Client: The target is a PilZ domain-containing protein from Succinivibrionaceae: MSGNKERRTFIRVELPIECRVILKGSVYDAKCLDLSATGMSLLLKNGSLAVGDSIQVISDDADDMPHIDAQAKVVRVIDPRSCKYGIKFEE

The starting binder is a nanobody, with both chains numbered sequentially: QVQLQESGGGLVQAGGSLRLSCAASGNIFGVVAMGWYRQAPGKEREFVAGILFGFTLYADSVKGRFTISRDNAKNTVYLQMNSLKPEDTAVYYCAAQKFGSEPLYWGQGTQVTVSS

Backbone model:
């Protein structure tokens, strides 16, 4: 009943952040395209992911930027041709 | 359970300033986002300003006039509102969100009234 209103009312930051994705010990370069409390959209620069993959996302070192180091699950393939994925943070 | 308590609202003349506070208490571990929304009579609640993982974000209508900040030691966010206009009149609500969790926590709201 109130879920639509809560989704409309909260923060998503469109801040391109360079990051790394770790999947089963392999490291892939990626860019975070947007960020929320529950997840992010990723653009993977090499390799590919599948729905259900468990990954670690680590933001690259950057001055004055908060570090992100989180476990996540791939929940959506937004565009397989451009390697764009949606991920959900795991608590 | 996170409880949010706003304060600092009131009546102010156009051009004036107010500082709102939102103190968070309870089980606050994992709160990564805090922000301010407002709702004027007959209008939808709208985003004003927020902090997410340390990034600040502002609505276009308040950019340059309002400043959001956080005092982590007090678990409190502030909204410094300068150059206030009658259009800023609204109930201001504090909201918070935990890492990985969809539901928001809301405060009860504080009235800000800007007279011309």
């Amino acid at each position: 009943m109130s879920g639509n209103k809560e989704r409309r009312t909260f923060i998503r930051v469109e801040l391109p952040i360079e990051c790394r994705v770790i999947l089963k010990g392999s490291v892939y370069d990626a860019k975070c395209l947007d960020l929320s409390a529950t997840g992010m959209s990723l653009l993977l620069k090499n390799g590919s992911l599948a729905v259900g993959d468990s990954i670690q996302v680590i933001s690259d070192d950057a001055d004055d930027m908060p570090h992100i180091d989180a476990q996540a699950k791939v929940v959506r393939v937004i565009d397989p041709r451009s390697c764009k994925y949606g991920i959900k943070f795991e608590e | 359970q996170v409880q949010l308590q706003e304060s600092g609202g009131g009546l102010v003349q156009a051009g004036g300033s107010l500082r709102l506070s939102c103190a968070a208490s309870g089980n606050i571990f994992g709160v990564v986002a805090m922000g301010w929304y407002r709702q004027a009579p007959g209008k939808e609640r709208e985003f004003v300003a927020g902090i997410l993982f340390g990034f600040t974000l502002y609505a276009d209508s308040v950019k340059g006039r309002f400043t959001i900040s956080r005092d982590n030691a007090k678990n409190t966010v502030y909204l410094q509102m300068n150059s206030l206009k009658p259009e800023d009149t609204a109930v201001y609500y504090c909201a918070a969100q935990k890492f990985g969790s969809e539901p928001l926590y809301w405060g009860q709201g504080t009235q800000v009234t800007v007279s011309s």

Where do they meet?

Consultant: Nanobody residues Ala33, Tyr37, Ala95, Gln97 and Leu104 gather around Phe10 in a target loop. CDR2's Leu52, Phe53 and Phe55 cover a hydrophobic patch around target Leu35, and CDR3's Gly100 forms a backbone hydrogen bond with target Ala37. All structures and outcomes here are computed, with nothing measured.

Client: Does p.Val32Leu with p.Phe53Tyr weaken or strengthen binding?

Consultant: It weakens predicted binding. In CDR1, Leu32 still meets target Ala37, but Tyr53 leaves target Phe89 for Pro66 and Ile68. Framework Tyr37 also loses its hydrogen bond to target Phe10. The added hydroxyl may suit this greasy patch poorly.

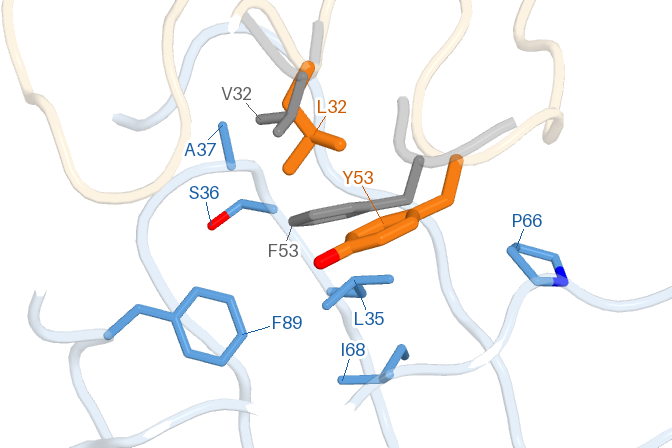
Edits p.Phe53Tyr and p.Val32Leu near target Leu35, Ala37, Pro66 and Phe89, with old side chains gray, new ones orange and target residues blue. Each close-up shows one of several predicted models, with close polar atoms joined by dashes; the description keeps to bonds found in a majority of the models.

Client: Can you tell me whether p.Val32Ile, p.Phe53Leu and p.Leu104Asn damage the interface?

Consultant: Yes, binding is expected to suffer greatly. Leu53 only grazes the target, where phenylalanine rests against Leu35 and Phe89. Ile32 keeps its contact, and Asn104 stays on target Phe10, though a polar amide is probably a poorer partner for that ring.

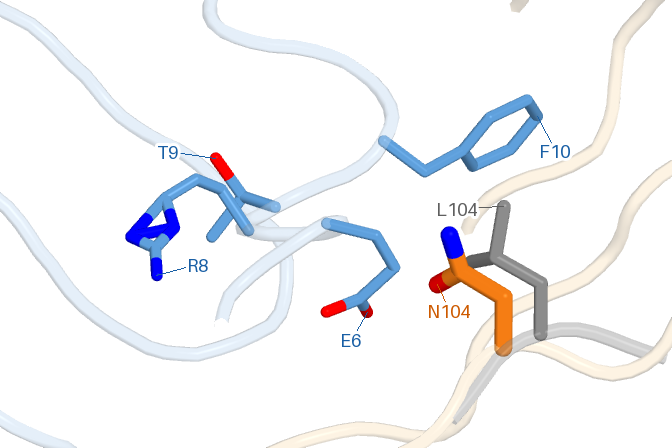
Edit p.Leu104Asn beside target Glu6, Arg8 and Phe10.

Client: True or false: the p.Leu52Tyr, p.Leu57Tyr, p.Leu104Phe variant binds less tightly than the current lead.

Consultant: True, far less tightly in the prediction, and it has no reliable placement. In the lead, Leu52 nestles among target Ile11, Val13, Leu35, Ser36 and Ala37. An aromatic ring may not fit there, but all three edits add bulk.

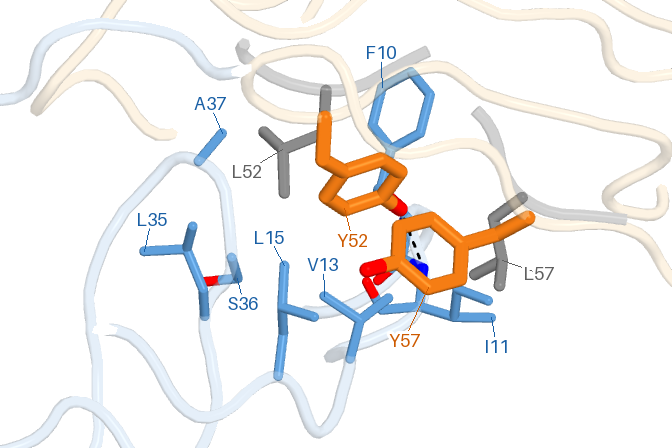
Edits p.Leu52Tyr and p.Leu57Tyr with target Ile11, Val13 and Leu35.

Client: Are p.Gln97Trp and p.Gly100Leu likely to reinforce the interaction?

Consultant: No, they are predicted to undermine it severely. In the lead, Gln97 touches target Phe10 and Ala37, while Gly100 bonds to the target backbone. Larger side chains could crowd this close approach, although the variant's structure is too uncertain to say.

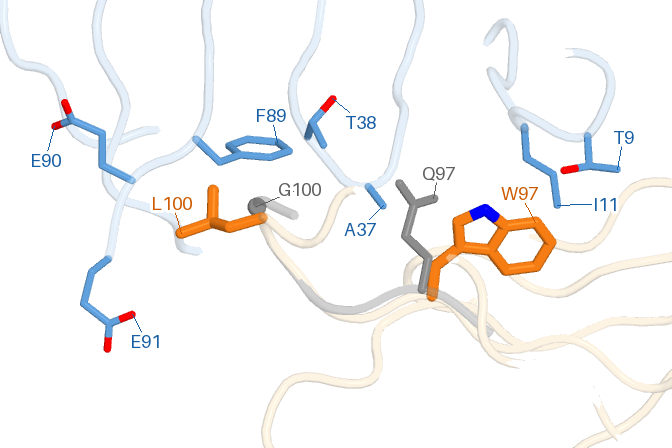
Edits p.Gly100Leu and p.Gln97Trp with target Ala37, Thr38 and Phe89.

Client: Describe how the p.Gly54Asp, p.Pro103Ser variant binds compared with the current lead.

Consultant: Its modelled binding is about the same, so neither edit is kept. Asp54 makes fuller contact with target Pro66 than glycine does, while position 103 has no steady partner either way. Elsewhere, Leu57 gains target Val13 and Glu102 loses target Thr38, changes that may cancel.

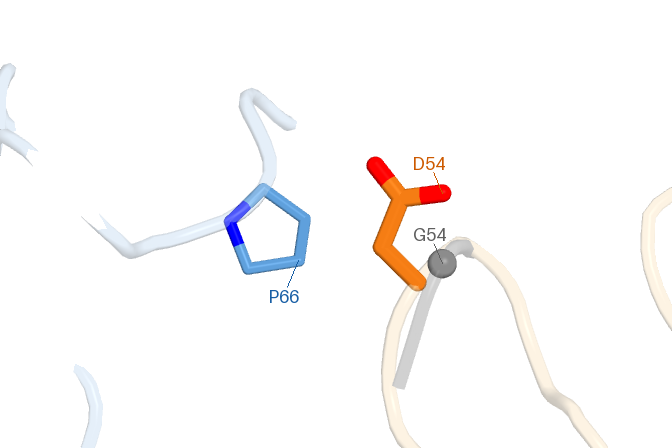
Edit p.Gly54Asp beside target Pro66.

Client: Do p.Gly50Ala, p.Leu52Gln and p.Leu104Val weaken or strengthen binding?

Consultant: They sharply weaken predicted binding, leaving no trustworthy arrangement. Glutamine would bring a polar group into Leu52's largely hydrophobic seat. Alanine adds bulk near target Ile11, and valine has less reach toward target Phe10, so any of them could contribute.

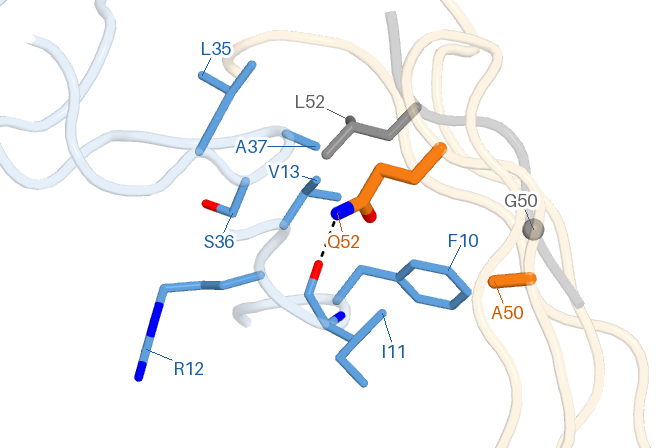
Edits p.Leu52Gln and p.Gly50Ala with target Ile11, Val13 and Leu35.

Client: Would p.Phe53Tyr with p.Leu104Asp damage the interface?

Consultant: Yes, computed binding suffers. Tyr53 again loses target Phe89, and Asp104 only skims target Arg8 and Phe10. The nearby arginine apparently cannot make up for the lost hydrophobic contact, though the two edits cannot be separated.

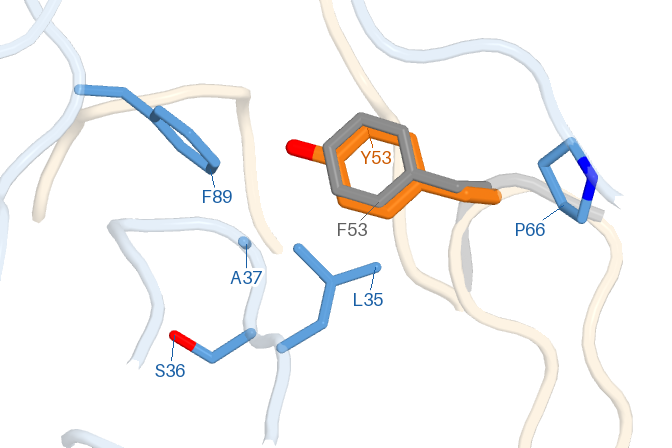
Edit p.Phe53Tyr among target Leu35, Pro66 and Phe89.

Client: True or false: p.Phe55Leu, p.Glu102Asp and p.Leu104Ile together loosen binding.

Consultant: False; predicted binding is tighter, and this becomes the current lead. Asp102 forms a salt bridge with target Lys88, replacing glutamate's contact with target Thr38. Ile104 stays on target Phe10, and the smaller Leu55 gives up target Leu15, Ile17, Leu35 and Met65, keeping Pro66 and gaining Val13. Binder Tyr37 adds a hydrogen bond to the backbone of target Ile11. The credit belongs to the combination.

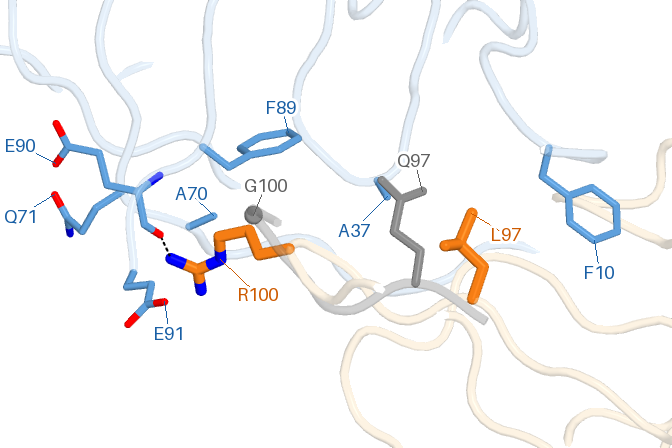
Edits p.Gly100Arg and p.Gln97Leu with target Phe10, Ala37 and Phe89.

Client: Going back to the step just before that one, made on the starting design, describe how the p.Val32Leu, p.Gln97Leu, p.Gly100Arg variant binds.

Consultant: It is predicted to bind far more weakly than the start, with no dependable structure, so those edits are dropped. All three original residues meet target Ala37. Arginine in place of glycine could obstruct the backbone pairing there, but that is an inference. The lead from here on carries p.Phe55Leu, p.Glu102Asp and p.Leu104Ile.

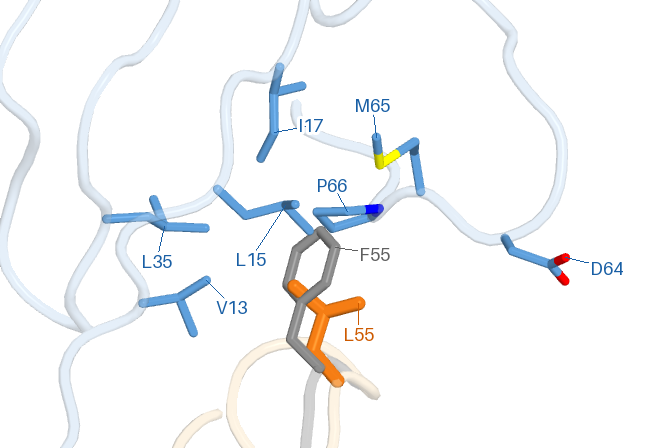
Edit p.Phe55Leu among target Val13, Leu15, Met65 and Pro66.

Client: How does adding p.Leu52Trp, p.Phe53Ile and p.Gly100Asp compare with that lead?

Consultant: Modelled binding is far weaker, and the placement is uncertain. Tryptophan may overfill Leu52's seat, and isoleucine removes the ring beside target Leu35. Aspartate could disturb Gly100's backbone hydrogen bonds to target Ala37 and Lys88.

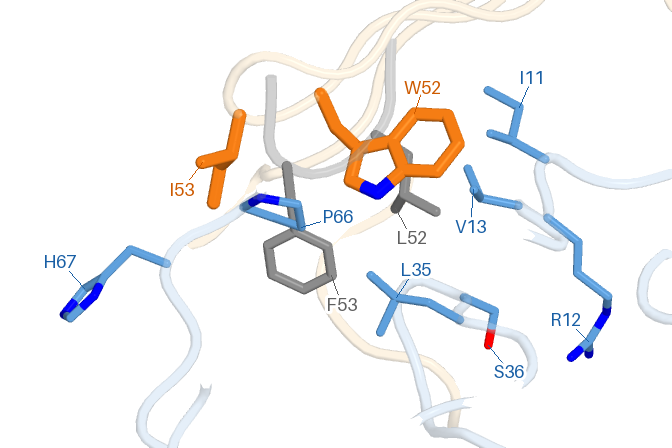
Edits p.Leu52Trp and p.Phe53Ile laid onto the earlier design's pose, near target Ile11, Leu35 and Pro66.

Client: Do p.Val32Ile, p.Ala33Val and p.Leu52Ile weaken or strengthen binding?

Consultant: They weaken it in the prediction. Val33 presses more closely on target Phe10, Ile11 and Ala37, and Ile32 keeps its contact, but Ile52 loses target Leu35 and Ala37. Branching may matter at position 52 even when size is unchanged.

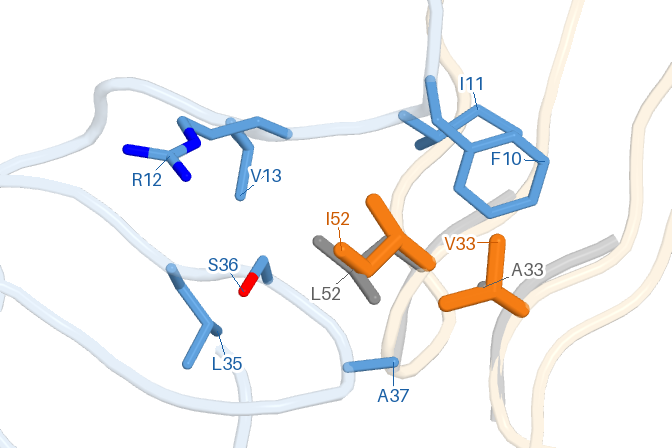
Edits p.Leu52Ile and p.Ala33Val near target Phe10, Ile11, Leu35 and Ala37.

Client: Can you say whether p.Ala33Ser, p.Ser101Gly and p.Asp102Arg damage the interface?

Consultant: Yes, predicted binding suffers badly. Arg102 replaces the salt bridge with a positive charge close to target Lys88, so repulsion is a plausible cause. Binder Tyr37 also loses its bond to target Ile11. Ser33 contacts target Phe10, while Gly101 stays peripheral.

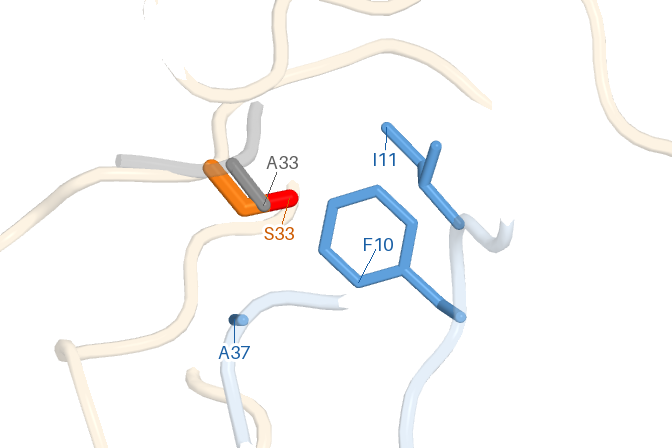
Edit p.Ala33Ser beside target Phe10, Ile11 and Ala37.

Client: True or false: the p.Val31Ile, p.Gly100Ala, p.Asp102Glu variant binds less tightly than the current lead.

Consultant: False; computed binding is roughly equal, and the lead stays. Ala100 keeps the backbone bond to target Ala37, trading the one to Lys88 for contact with Phe89 and Glu90. That contact may offset the salt bridge that Glu102 fails to make. Position 31 has no steady partner.

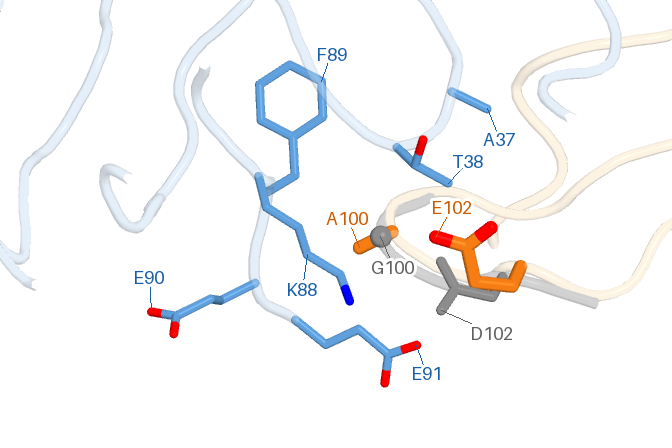
Edits p.Gly100Ala and p.Asp102Glu near target Ala37, Lys88, Phe89 and Glu90.

Client: Is the interaction likely to be reinforced by p.Asp102Leu and p.Ile104Thr?

Consultant: No, it is expected to be greatly undermined. Leu102 cannot pair with target Lys88, and the smaller, more polar Thr104 hardly reaches target Phe10. Both losses probably matter.

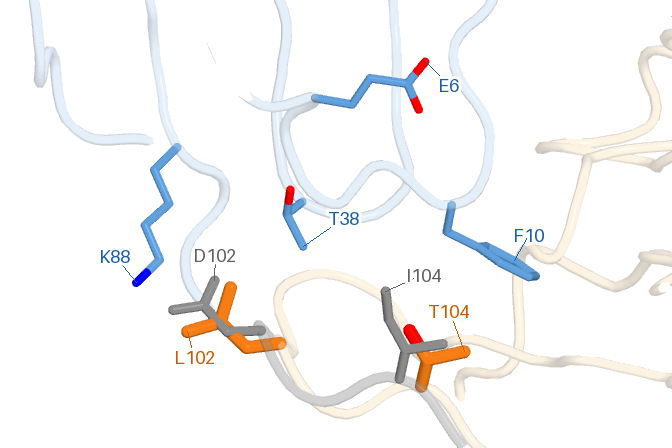
Edits p.Ile104Thr and p.Asp102Leu near target Phe10, Thr38 and Lys88.

Client: Describe how the p.Phe99Ile, p.Pro103Glu variant binds compared with the current lead.

Consultant: It is predicted to bind more tightly and becomes the current lead. Ile99 keeps target Phe89 but releases Ala70 and Glu91, and Glu103 brushes target Lys5. Binder Phe53 gains target Pro66 and Ile68, plus a backbone hydrogen bond with His67. That closer CDR2 fit may outweigh losing Asp102's salt bridge and Tyr37's bond to target Ile11. Which edit drives it is unclear.

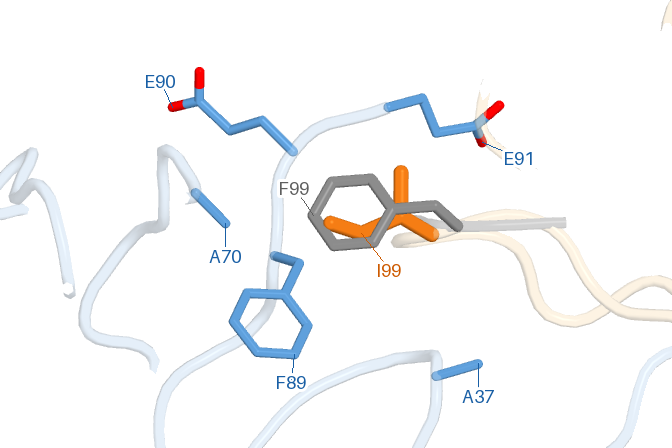
Edit p.Phe99Ile near target Ala70, Phe89 and Glu91.

Client: Do p.Gly100Ala, p.Asp102Glu and p.Glu103Arg weaken or strengthen binding?

Consultant: They weaken modelled binding. Ala100 again loses the bond to target Lys88, Glu102 gives up aspartate's contact with target Arg7, and Arg103 finds no steady partner. The first two edits appear in an earlier neutral step, so the charge reversal near target Lys5 is a suspect, though the background differs.

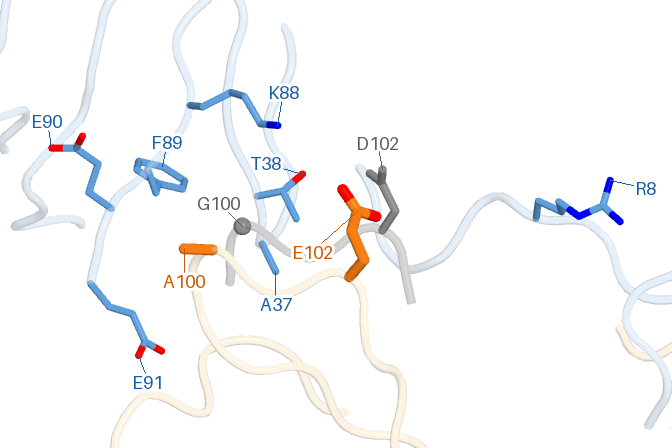
Edits p.Gly100Ala and p.Asp102Glu near target Ala37, Thr38, Lys88 and Phe89.

Client: Which design is best overall?

Consultant: The one carrying p.Phe55Leu, p.Phe99Ile, p.Glu102Asp, p.Pro103Glu and p.Leu104Ile, predicted to bind far better than the start: QVQLQESGGGLVQAGGSLRLSCAASGNIFGVVAMGWYRQAPGKEREFVAGILFGLTLYADSVKGRFTISRDNAKNTVYLQMNSLKPEDTAVYYCAAQKIGSDEIYWGQGTQVTVSS

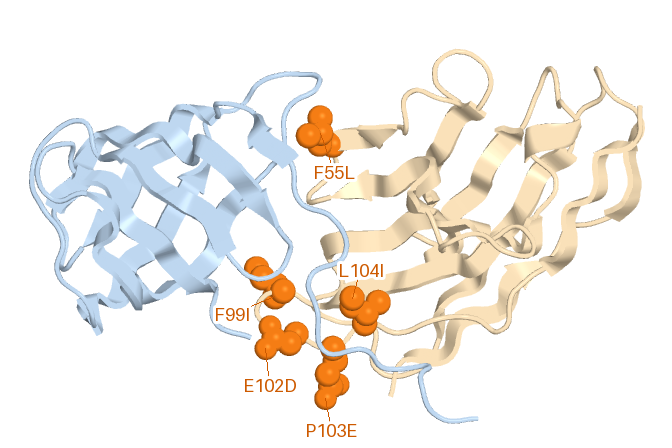
The final complex, with the target pale blue, the binder pale orange and side chains that differ from the start as orange spheres.

Client: What does this target want from a binder?

Consultant: The predictions favor snug hydrophobic cover of two areas. Target Phe10 is enclosed by binder Ala33, Tyr37, Ala95, Gln97 and isoleucine or leucine at 104. The patch around target Leu35 takes binder Leu52 and Phe53, with Leu55 and Ile99 nearby. They also favor a tiny residue at binder position 100, preserving the backbone bond to target Ala37, and acidic residues at 102 and 103 near the target's lysines and arginines, even without a salt bridge.

They disfavor variants with replacements at 52 or 53, anything larger than alanine at 100, polar residues at 104, or arginine at 102 or 103. Since every step combines edits, each of these preferences remains an inference.